An aspartate sits in a loop on the surface of cytokinin riboside 5'-monophosphate phosphoribohydrolase from an unclassified Lactobacillus, with nonpolar side chains close beside it. This enzyme is the target, and the design set against it is a 91-residue minibinder. All structures and binding effects described here are computed estimates, which only experiment could confirm.

Target sequence: MTNFAVYCSASPESTKFNPAGEQIADFIAGHQGNLVYGGSNAGLMHVTAQNVHKRGGKIIGVIPKFMADENLVSPLNDQTYVVDTMDERKAKMAELADVCVALPGGVGTLEEITEIMSWDRIGEIQIPYFFYNYEHFFDPFEKFIDQLVTDDLLSAKDRTRIHFITDLNEANQYLNDYQPTNFHLFSKENDQ

Starting binder sequence: MRLGPGATYLEQRVEYRRRLDELLESPEFARFVRERGAPTLEEVIEFVREQFARSGDEASRQADEFLRRHPEVNGRQERREIARALRRARR

Modelled complex:
Amino acid sequence: MTNFAVYCSASPESTKFNPAGEQIADFIAGHQGNLVYGGSNAGLMHVTAQNVHKRGGKIIGVIPKFMADENLVSPLNDQTYVVDTMDERKAKMAELADVCVALPGGVGTLEEITEIMSWDRIGEIQIPYFFYNYEHFFDPFEKFIDQLVTDDLLSAKDRTRIHFITDLNEANQYLNDYQPTNFHLFSKENDQ
Amino acid sequence: MRLGPGATYLEQRVEYRRRLDELLESPEFARFVRERGAPTLEEVIEFVREQFARSGDEASRQADEFLRRHPEVNGRQERREIARALRRARR
Repeated sequence: MTNFAVYCSASPESTKFNPAGEQIADFIAGHQGNLVYGGSNAGLMHVTAQNVHKRGGKIIGVIPKFMADENLVSPLNDQTYVVDTMDERKAKMAELADVCVALPGGVGTLEEITEIMSWDRIGEIQIPYFFYNYEHFFDPFEKFIDQLVTDDLLSAKDRTRIHFITDLNEANQYLNDYQPTNFHLFSKENDQ
Repeated sequence: MRLGPGATYLEQRVEYRRRLDELLESPEFARFVRERGAPTLEEVIEFVREQFARSGDEASRQADEFLRRHPEVNGRQERREIARALRRARR
């Protein structure tokens, strides 16, 4: 069973991205996959969990203790991991994941997926990740990533590993073709 | 068992993770941990590799082949998963 870690907002303020949660749930269901998510009962995070649950996928939540103590744990979760810190939440979600996806979201969503991006670049993870660029939400961020290449802060080769996908049918091609990075910089320093 | 020739990297990784989880929850792993008292992460990695290489079943052969093709699979994420299983097994 393929575990999809989905990063998105728990903010209750915006519903305009709810169709992205439905569309990613269809995509996960097409893989007979499970959801790994922030575990909250609010916002796009909750909408996404509802739609995966409705389609028969297992729901795996990872929530920090302070949120669990505030009764924010979703009742939809088939499994809930309670962790002590936000850093442990990110680490646990990545540990459980076979694929990482960012939906439209805020700074917290960007922090989560860019940490995956950083780990991929140095060979610390060997899983595919992408931005679901629902209605071009991430176009400004993609332009910023391209600026990093222009300024020699990101190699052209490494840039090819960062995918902004507008059509989830194209995501299937990416997942089918994915190869882990062949990165040697840290191989001798790795405690294998 | 489900994998045929031409399986994608992702498909192979998902099956490897399933087989690894199965091994780390097995009586054989629990015995290994008890006999060593406090095995190091490297000793556990060697145990995992040895178990996959010695088993005659198709799932273990696929896991062994995957490890040989993708030595980077022992990256930070996978080492954390093994370390967590080791902590559970010490009980």

The binder meets the target mainly through helix 1, helix 5 and the loop before helix 5. Each trial makes swaps in the binder and is compared with the baseline, the best design up to that point.

Trial 1 is R13->E + R79->M. In helix 1, R13 forms a salt bridge with that aspartate, target D98, and lies against target I127, while R79 in helix 5 has no steady contact. Predicted affinity is much lower, and the variant cannot be placed reliably on the target. A glutamate facing D98 would turn attraction into repulsion, a likely cause, although the swap at 79 may contribute.

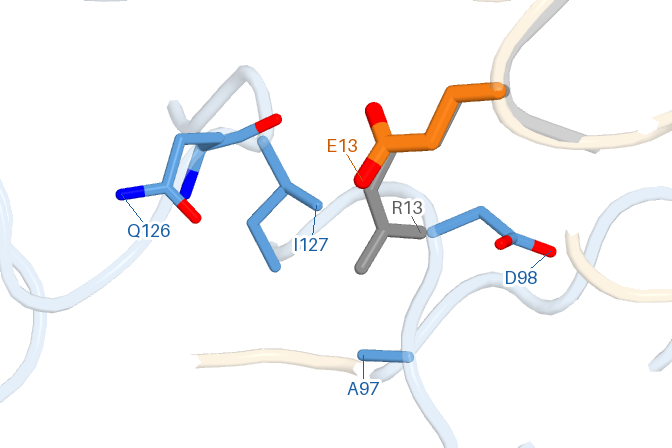
R13->E laid onto the baseline pose near target D98 and I127, with the old side chain gray, the new one orange and target residues blue. Dashes in these pictures mark polar contacts in a single prediction; the text goes by what most predictions agree on, which may be fewer bonds.

Trial 2 combines L10->R + R80->K. L10, in helix 1, rests on target D98, V99, P128 and L175, and R80, in helix 5, only grazes target A91, E95 and W119. The pair is computed to be unfavorable. R10 trades the leucine's contacts for a hydrogen bond to target T2, K80 skims target E95, and binder R17 loses its salt bridge to target D98. The largely nonpolar patch probably suits a charged side chain poorly.

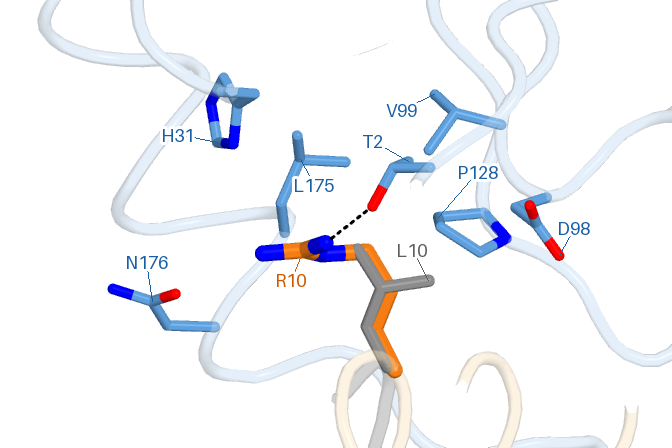
L10->R among target T2, D98, V99, P128 and L175.

Trial 3 makes Y9->T + R84->E. Y9, in helix 1, hydrogen bonds to the backbone of target Q126 and lies against Y178 and P180. R84, in helix 5, forms a salt bridge with target E95 but is also near positively charged K92. Predicted affinity is lower. T9 hydrogen bonds to target Q179 and still touches P180, but no longer reaches Q126 or Y178, while E84 puts a negative charge beside target E95. Either change could account for the loss.

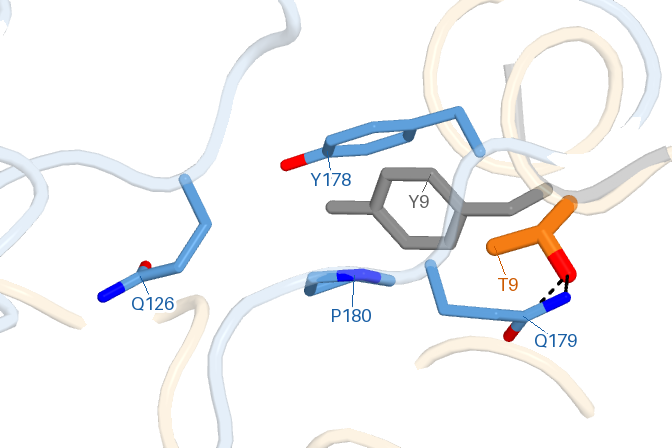
Y9->T beside target Q126, Y178, Q179 and P180.

Trial 4, L10->W + R13->H, replaces both the leucine on the target's nonpolar patch and the arginine paired with target D98. This combination is computed to be unfavorable. W10 keeps the leucine's contacts and adds target T2, and H13 hydrogen bonds to D98, but the binder shifts and its Y9 loses the bond to target Q126. The bulky indole may displace helix 1, and a mostly neutral histidine is probably a weak substitute in a salt bridge.

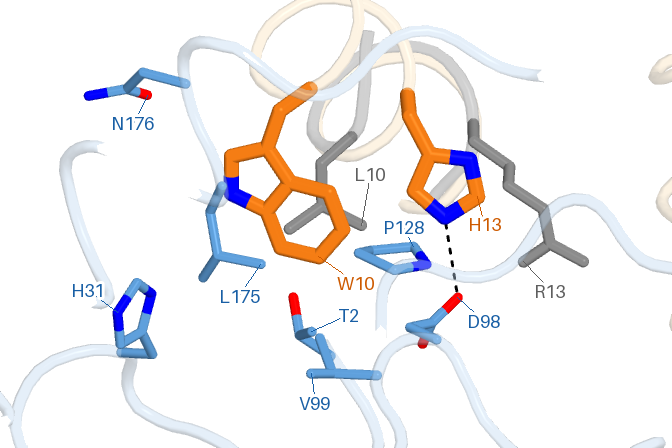
L10->W + R13->H near target T2, D98, V99, P128 and L175.

In trial 5, R13->V + R79->T again replaces the partner of target D98 and I127, along with the arginine that has no steady contact. Predicted affinity is far lower, with no dependable binding geometry. Valine carries no charge, so simply losing the long cationic side chain may be enough, without any repulsion. As in trial 1, however, position 79 changes too.

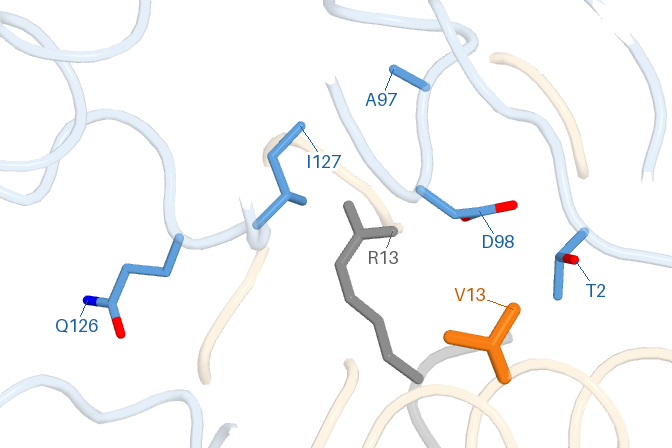
R13->V near target A97, D98, Q126 and I127.

Trial 6 is Q77->E + R84->H, both in helix 5. Q77 hydrogen bonds to the backbone of target A94 and E95, and R84 lies near target K92 and E95. Predicted affinity is about the same. E77 touches E95 without those hydrogen bonds, and H84 makes only faint contact. A new bond from binder R17 to the backbone of target E95, and relief of repulsion from K92, may offset the losses.

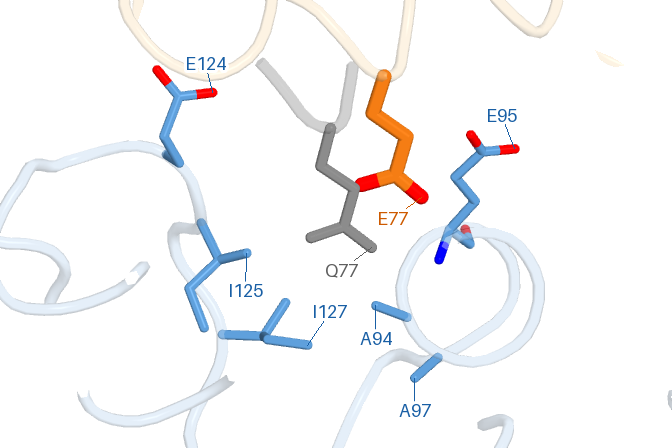
Q77->E beside target A94, E95, A97 and I125.

Trial 7 pairs E72->K + R80->K. The loop residue E72 lies against target Q126, and R80 sits loosely by target A91, E95 and W119. The swaps are computed to be roughly neutral. K72 only brushes target Q126 and D191, while K80 settles against target E95. The apparent tolerance for K80 suggests that L10->R was the more damaging swap in trial 2.

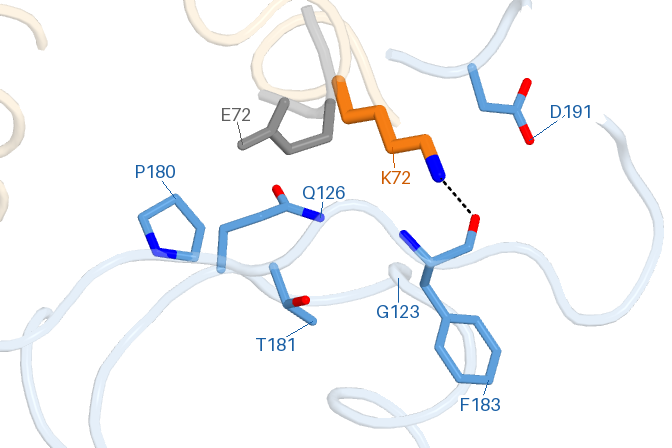
E72->K near target Q126, F183 and D191.

Trial 8, Y9->G + L10->F, alters neighbors in helix 1 that together cover target Q126, Y178, P180 and the patch around V99. The result is computed to be strongly unfavorable, and the position of the binder becomes uncertain. Glycine removes the whole tyrosine side chain and tends to destabilize helices, while phenylalanine may crowd the leucine's site. Their effects cannot be separated.

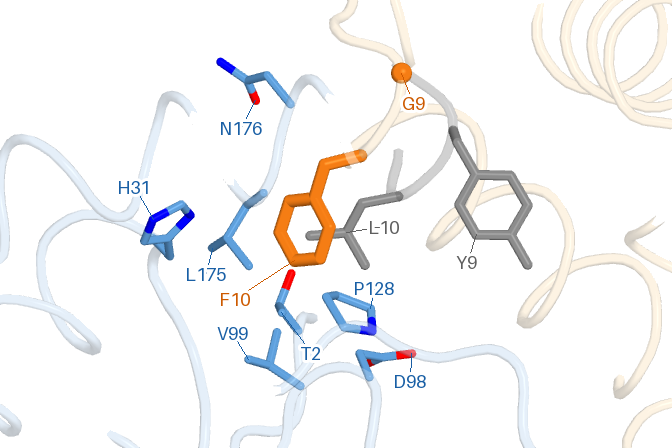
Y9->G + L10->F, with target D98, V99, P128 and L175 drawn.

Trial 9 introduces Y9->I + E81->D. Y9 spans target Q126, Y178 and P180, whereas E81, in helix 5, hardly reaches target E95. Predicted affinity comes out lower. I9 retains only P180, D81 lies near the like charge of E95, and binder R13 loses its salt bridge to target D98. Nonpolar character alone seems not to replace the reach and hydroxyl group of tyrosine.

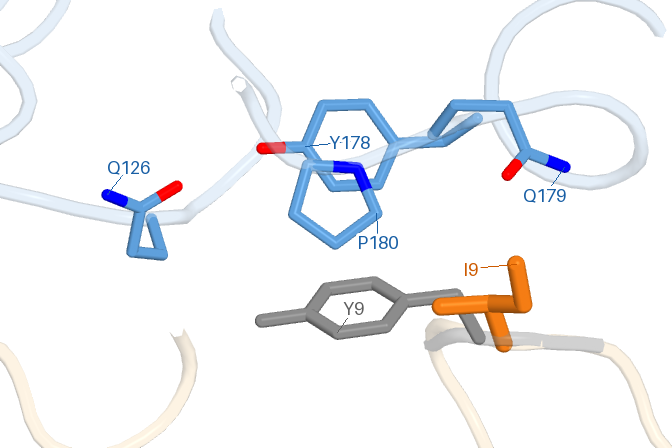
Y9->I beside target Q126, Y178 and P180.

Trial 10 is E50->L + E72->R. E50, in helix 3, has no steady contact, and E72 touches target Q126. Predicted affinity is higher, and this variant becomes the baseline. R72 lies against target F183 and hydrogen bonds to its backbone, although binder R17 loses its salt bridge to target D98. Since lysine at 72 brought no gain in trial 7, the reach and hydrogen bonding of arginine may matter more than charge. L50 stays off the interface but could help by stabilizing its helix.

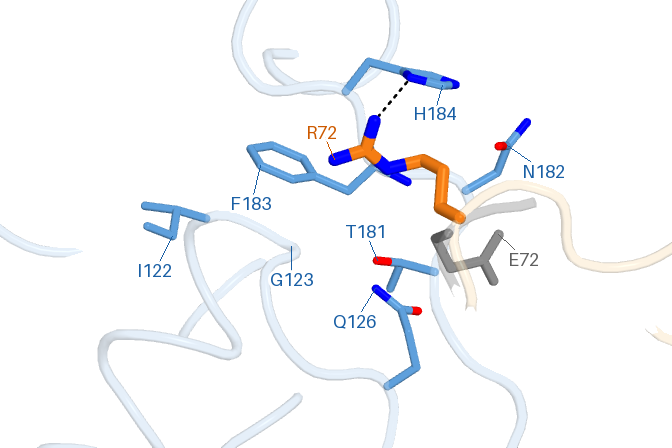
E72->R near target Q126, N182, F183 and H184.

Trial 11 applies Y9->L + Q77->Y to the new baseline. Y9 keeps its contacts with target Q126, Y178 and P180, and Q77 now hydrogen bonds to the backbone of target A94 and A97 while touching E95 and I125. Predicted affinity is much lower, and no trustworthy arrangement of the complex emerges. Leucine cannot supply the tyrosine's hydrogen bond, and a ring at 77 may be too large, so both helices may lose their footing.

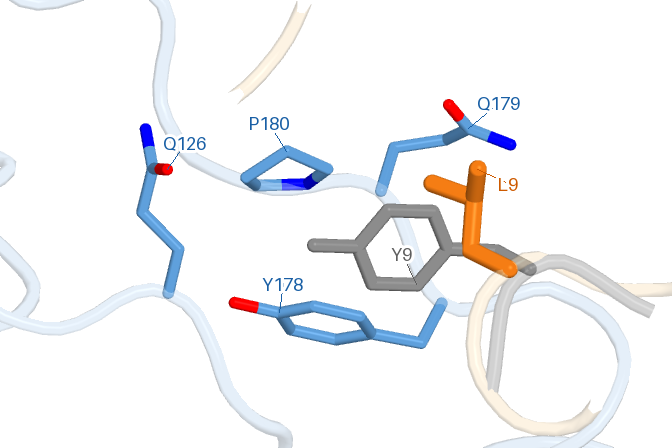
Y9->L near target Q126, Y178 and P180.

Trial 12 makes Q77->N + R80->Y. Q77 bonds to the target backbone at A94 and A97, and R80 in this baseline forms a salt bridge with target E88. The change is computed to be unfavorable. N77 bonds to the backbone of target E95 instead, Y80 leans on E95 with no salt bridge, and binder R76 loses its contacts with target E124. The shorter amide and the uncharged ring probably seat helix 5 less well.

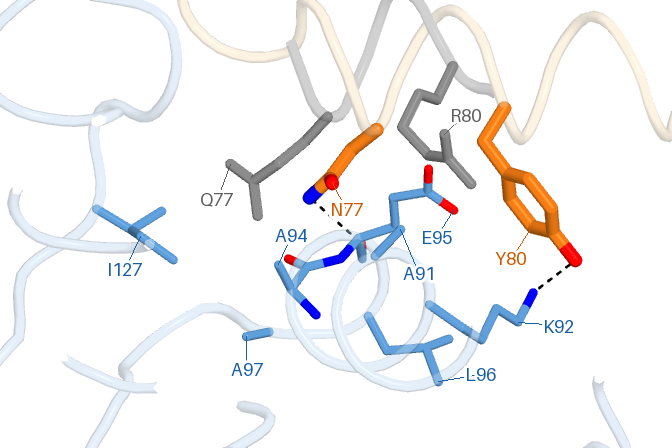
Q77->N + R80->Y near target A91, A94, E95 and A97.

Trial 13 tests R76->V + R80->N. R76, in helix 5, rests on target W119 and E124 and shares a backbone hydrogen bond with E124, while R80 pairs with target E88. Predicted affinity is lower. V76 preserves the contacts of R76, but N80 loses the salt bridge and scarcely touches target E95. Removing two positive charges from this acidic surface is a plausible explanation.

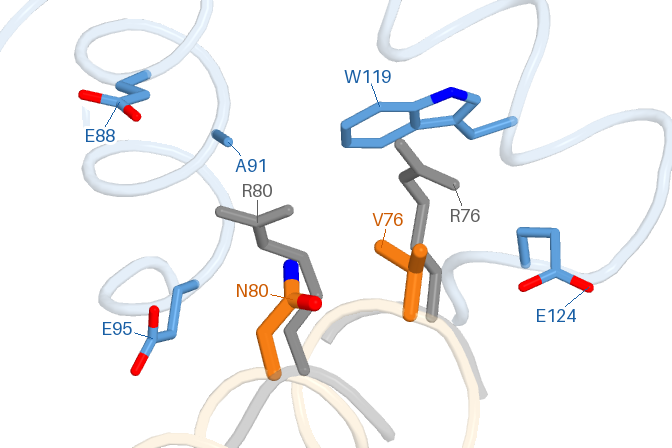
R76->V + R80->N near target E88, E95, W119 and E124.

Trial 14 is D21->R + I45->L, in helices 1 and 3, where neither residue has a steady contact with the target. The pair is computed to be favorable and is carried forward as the baseline. The new side chains also stay clear of the target. Elsewhere, binder R13 and R72 gain backbone-mediated hydrogen bonds with target Q126, binder R17 bonds to the backbone of target E95, and R72 no longer rests on target F183. The effect appears indirect, perhaps through the binder's own packing or charge, and cannot be assigned to one swap.

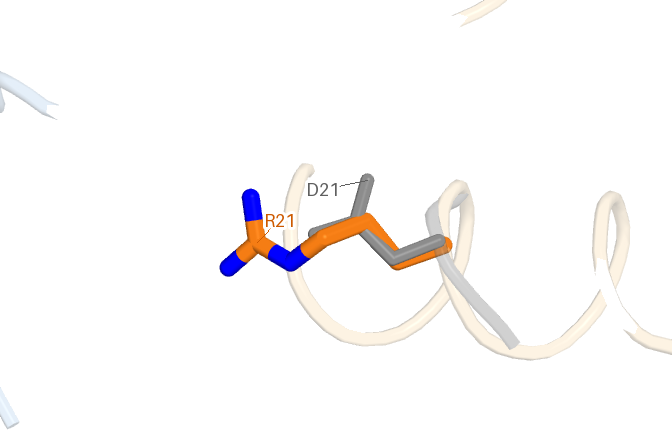
D21->R, with no target residue close enough to be drawn.

Trial 15 combines R76->W + R80->V. R76 still rests on target W119 and E124, and R80 now touches target A91 and forms a salt bridge with E95. Predicted affinity is lower than for the baseline. W76 spreads onto target A91, A94 and E95, but V80 cannot form the salt bridge, and binder Q77 no longer rests on E95. As in trial 13, the lost positive charge seems important, here outweighing a broader contact surface.

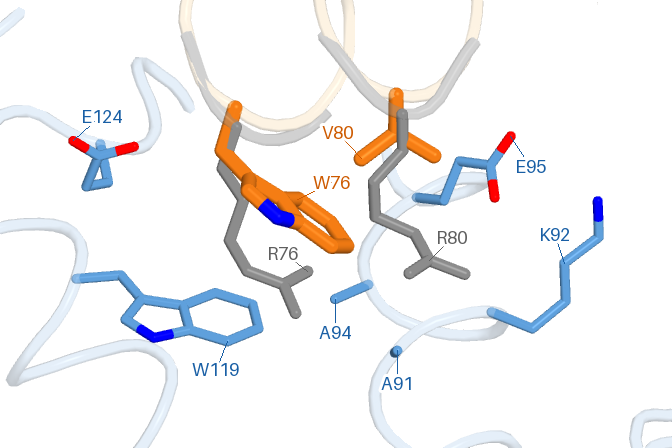
R76->W + R80->V near target A91, E95, W119 and E124.

The best design overall is that of trial 14, carrying D21->R + I45->L + E50->L + E72->R. Its predicted affinity is much higher than that of the starting binder, and its interface is modelled with confidence.

Final binder sequence: MRLGPGATYLEQRVEYRRRLRELLESPEFARFVRERGAPTLEEVLEFVRLQFARSGDEASRQADEFLRRHPRVNGRQERREIARALRRARR

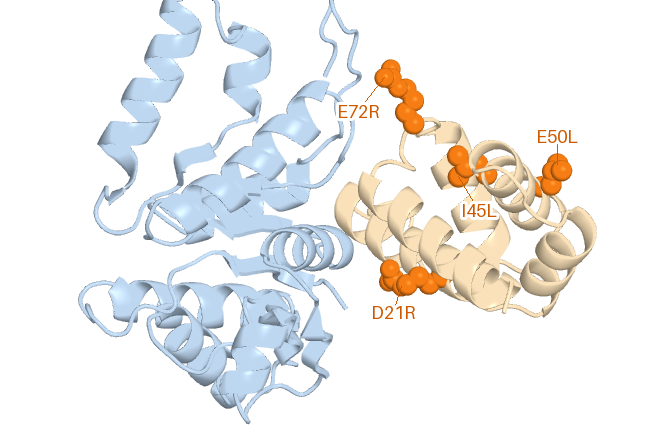
The final complex, with the target pale blue, the binder pale orange and side chains that differ from the start as orange spheres.

Because every trial changes two residues, the preferences at single positions are inferences. In helix 1, the predictions favor tyrosine at 9 to span target Q126, Y178 and P180, leucine at 10 for the patch formed by target V99, P128 and L175, and arginine at 13 to pair with target D98. They disfavor smaller side chains at 9, charged or aromatic ones at 10, and loss of the positive charge at 13.

In the loop, the predictions favor arginine at 72, near target Q126 and F183. Helix 5 faces target E95 and E124 and fares best with positive charge retained: arginine at 76 and 79, and arginine or possibly lysine at 80. Position 77 suits glutamine and appears to tolerate glutamate, and 84 appears to accept histidine in place of arginine. An acid at 84, or nonpolar bulk bought at the cost of these positive charges, is best avoided, while swaps away from the interface remain worth exploring.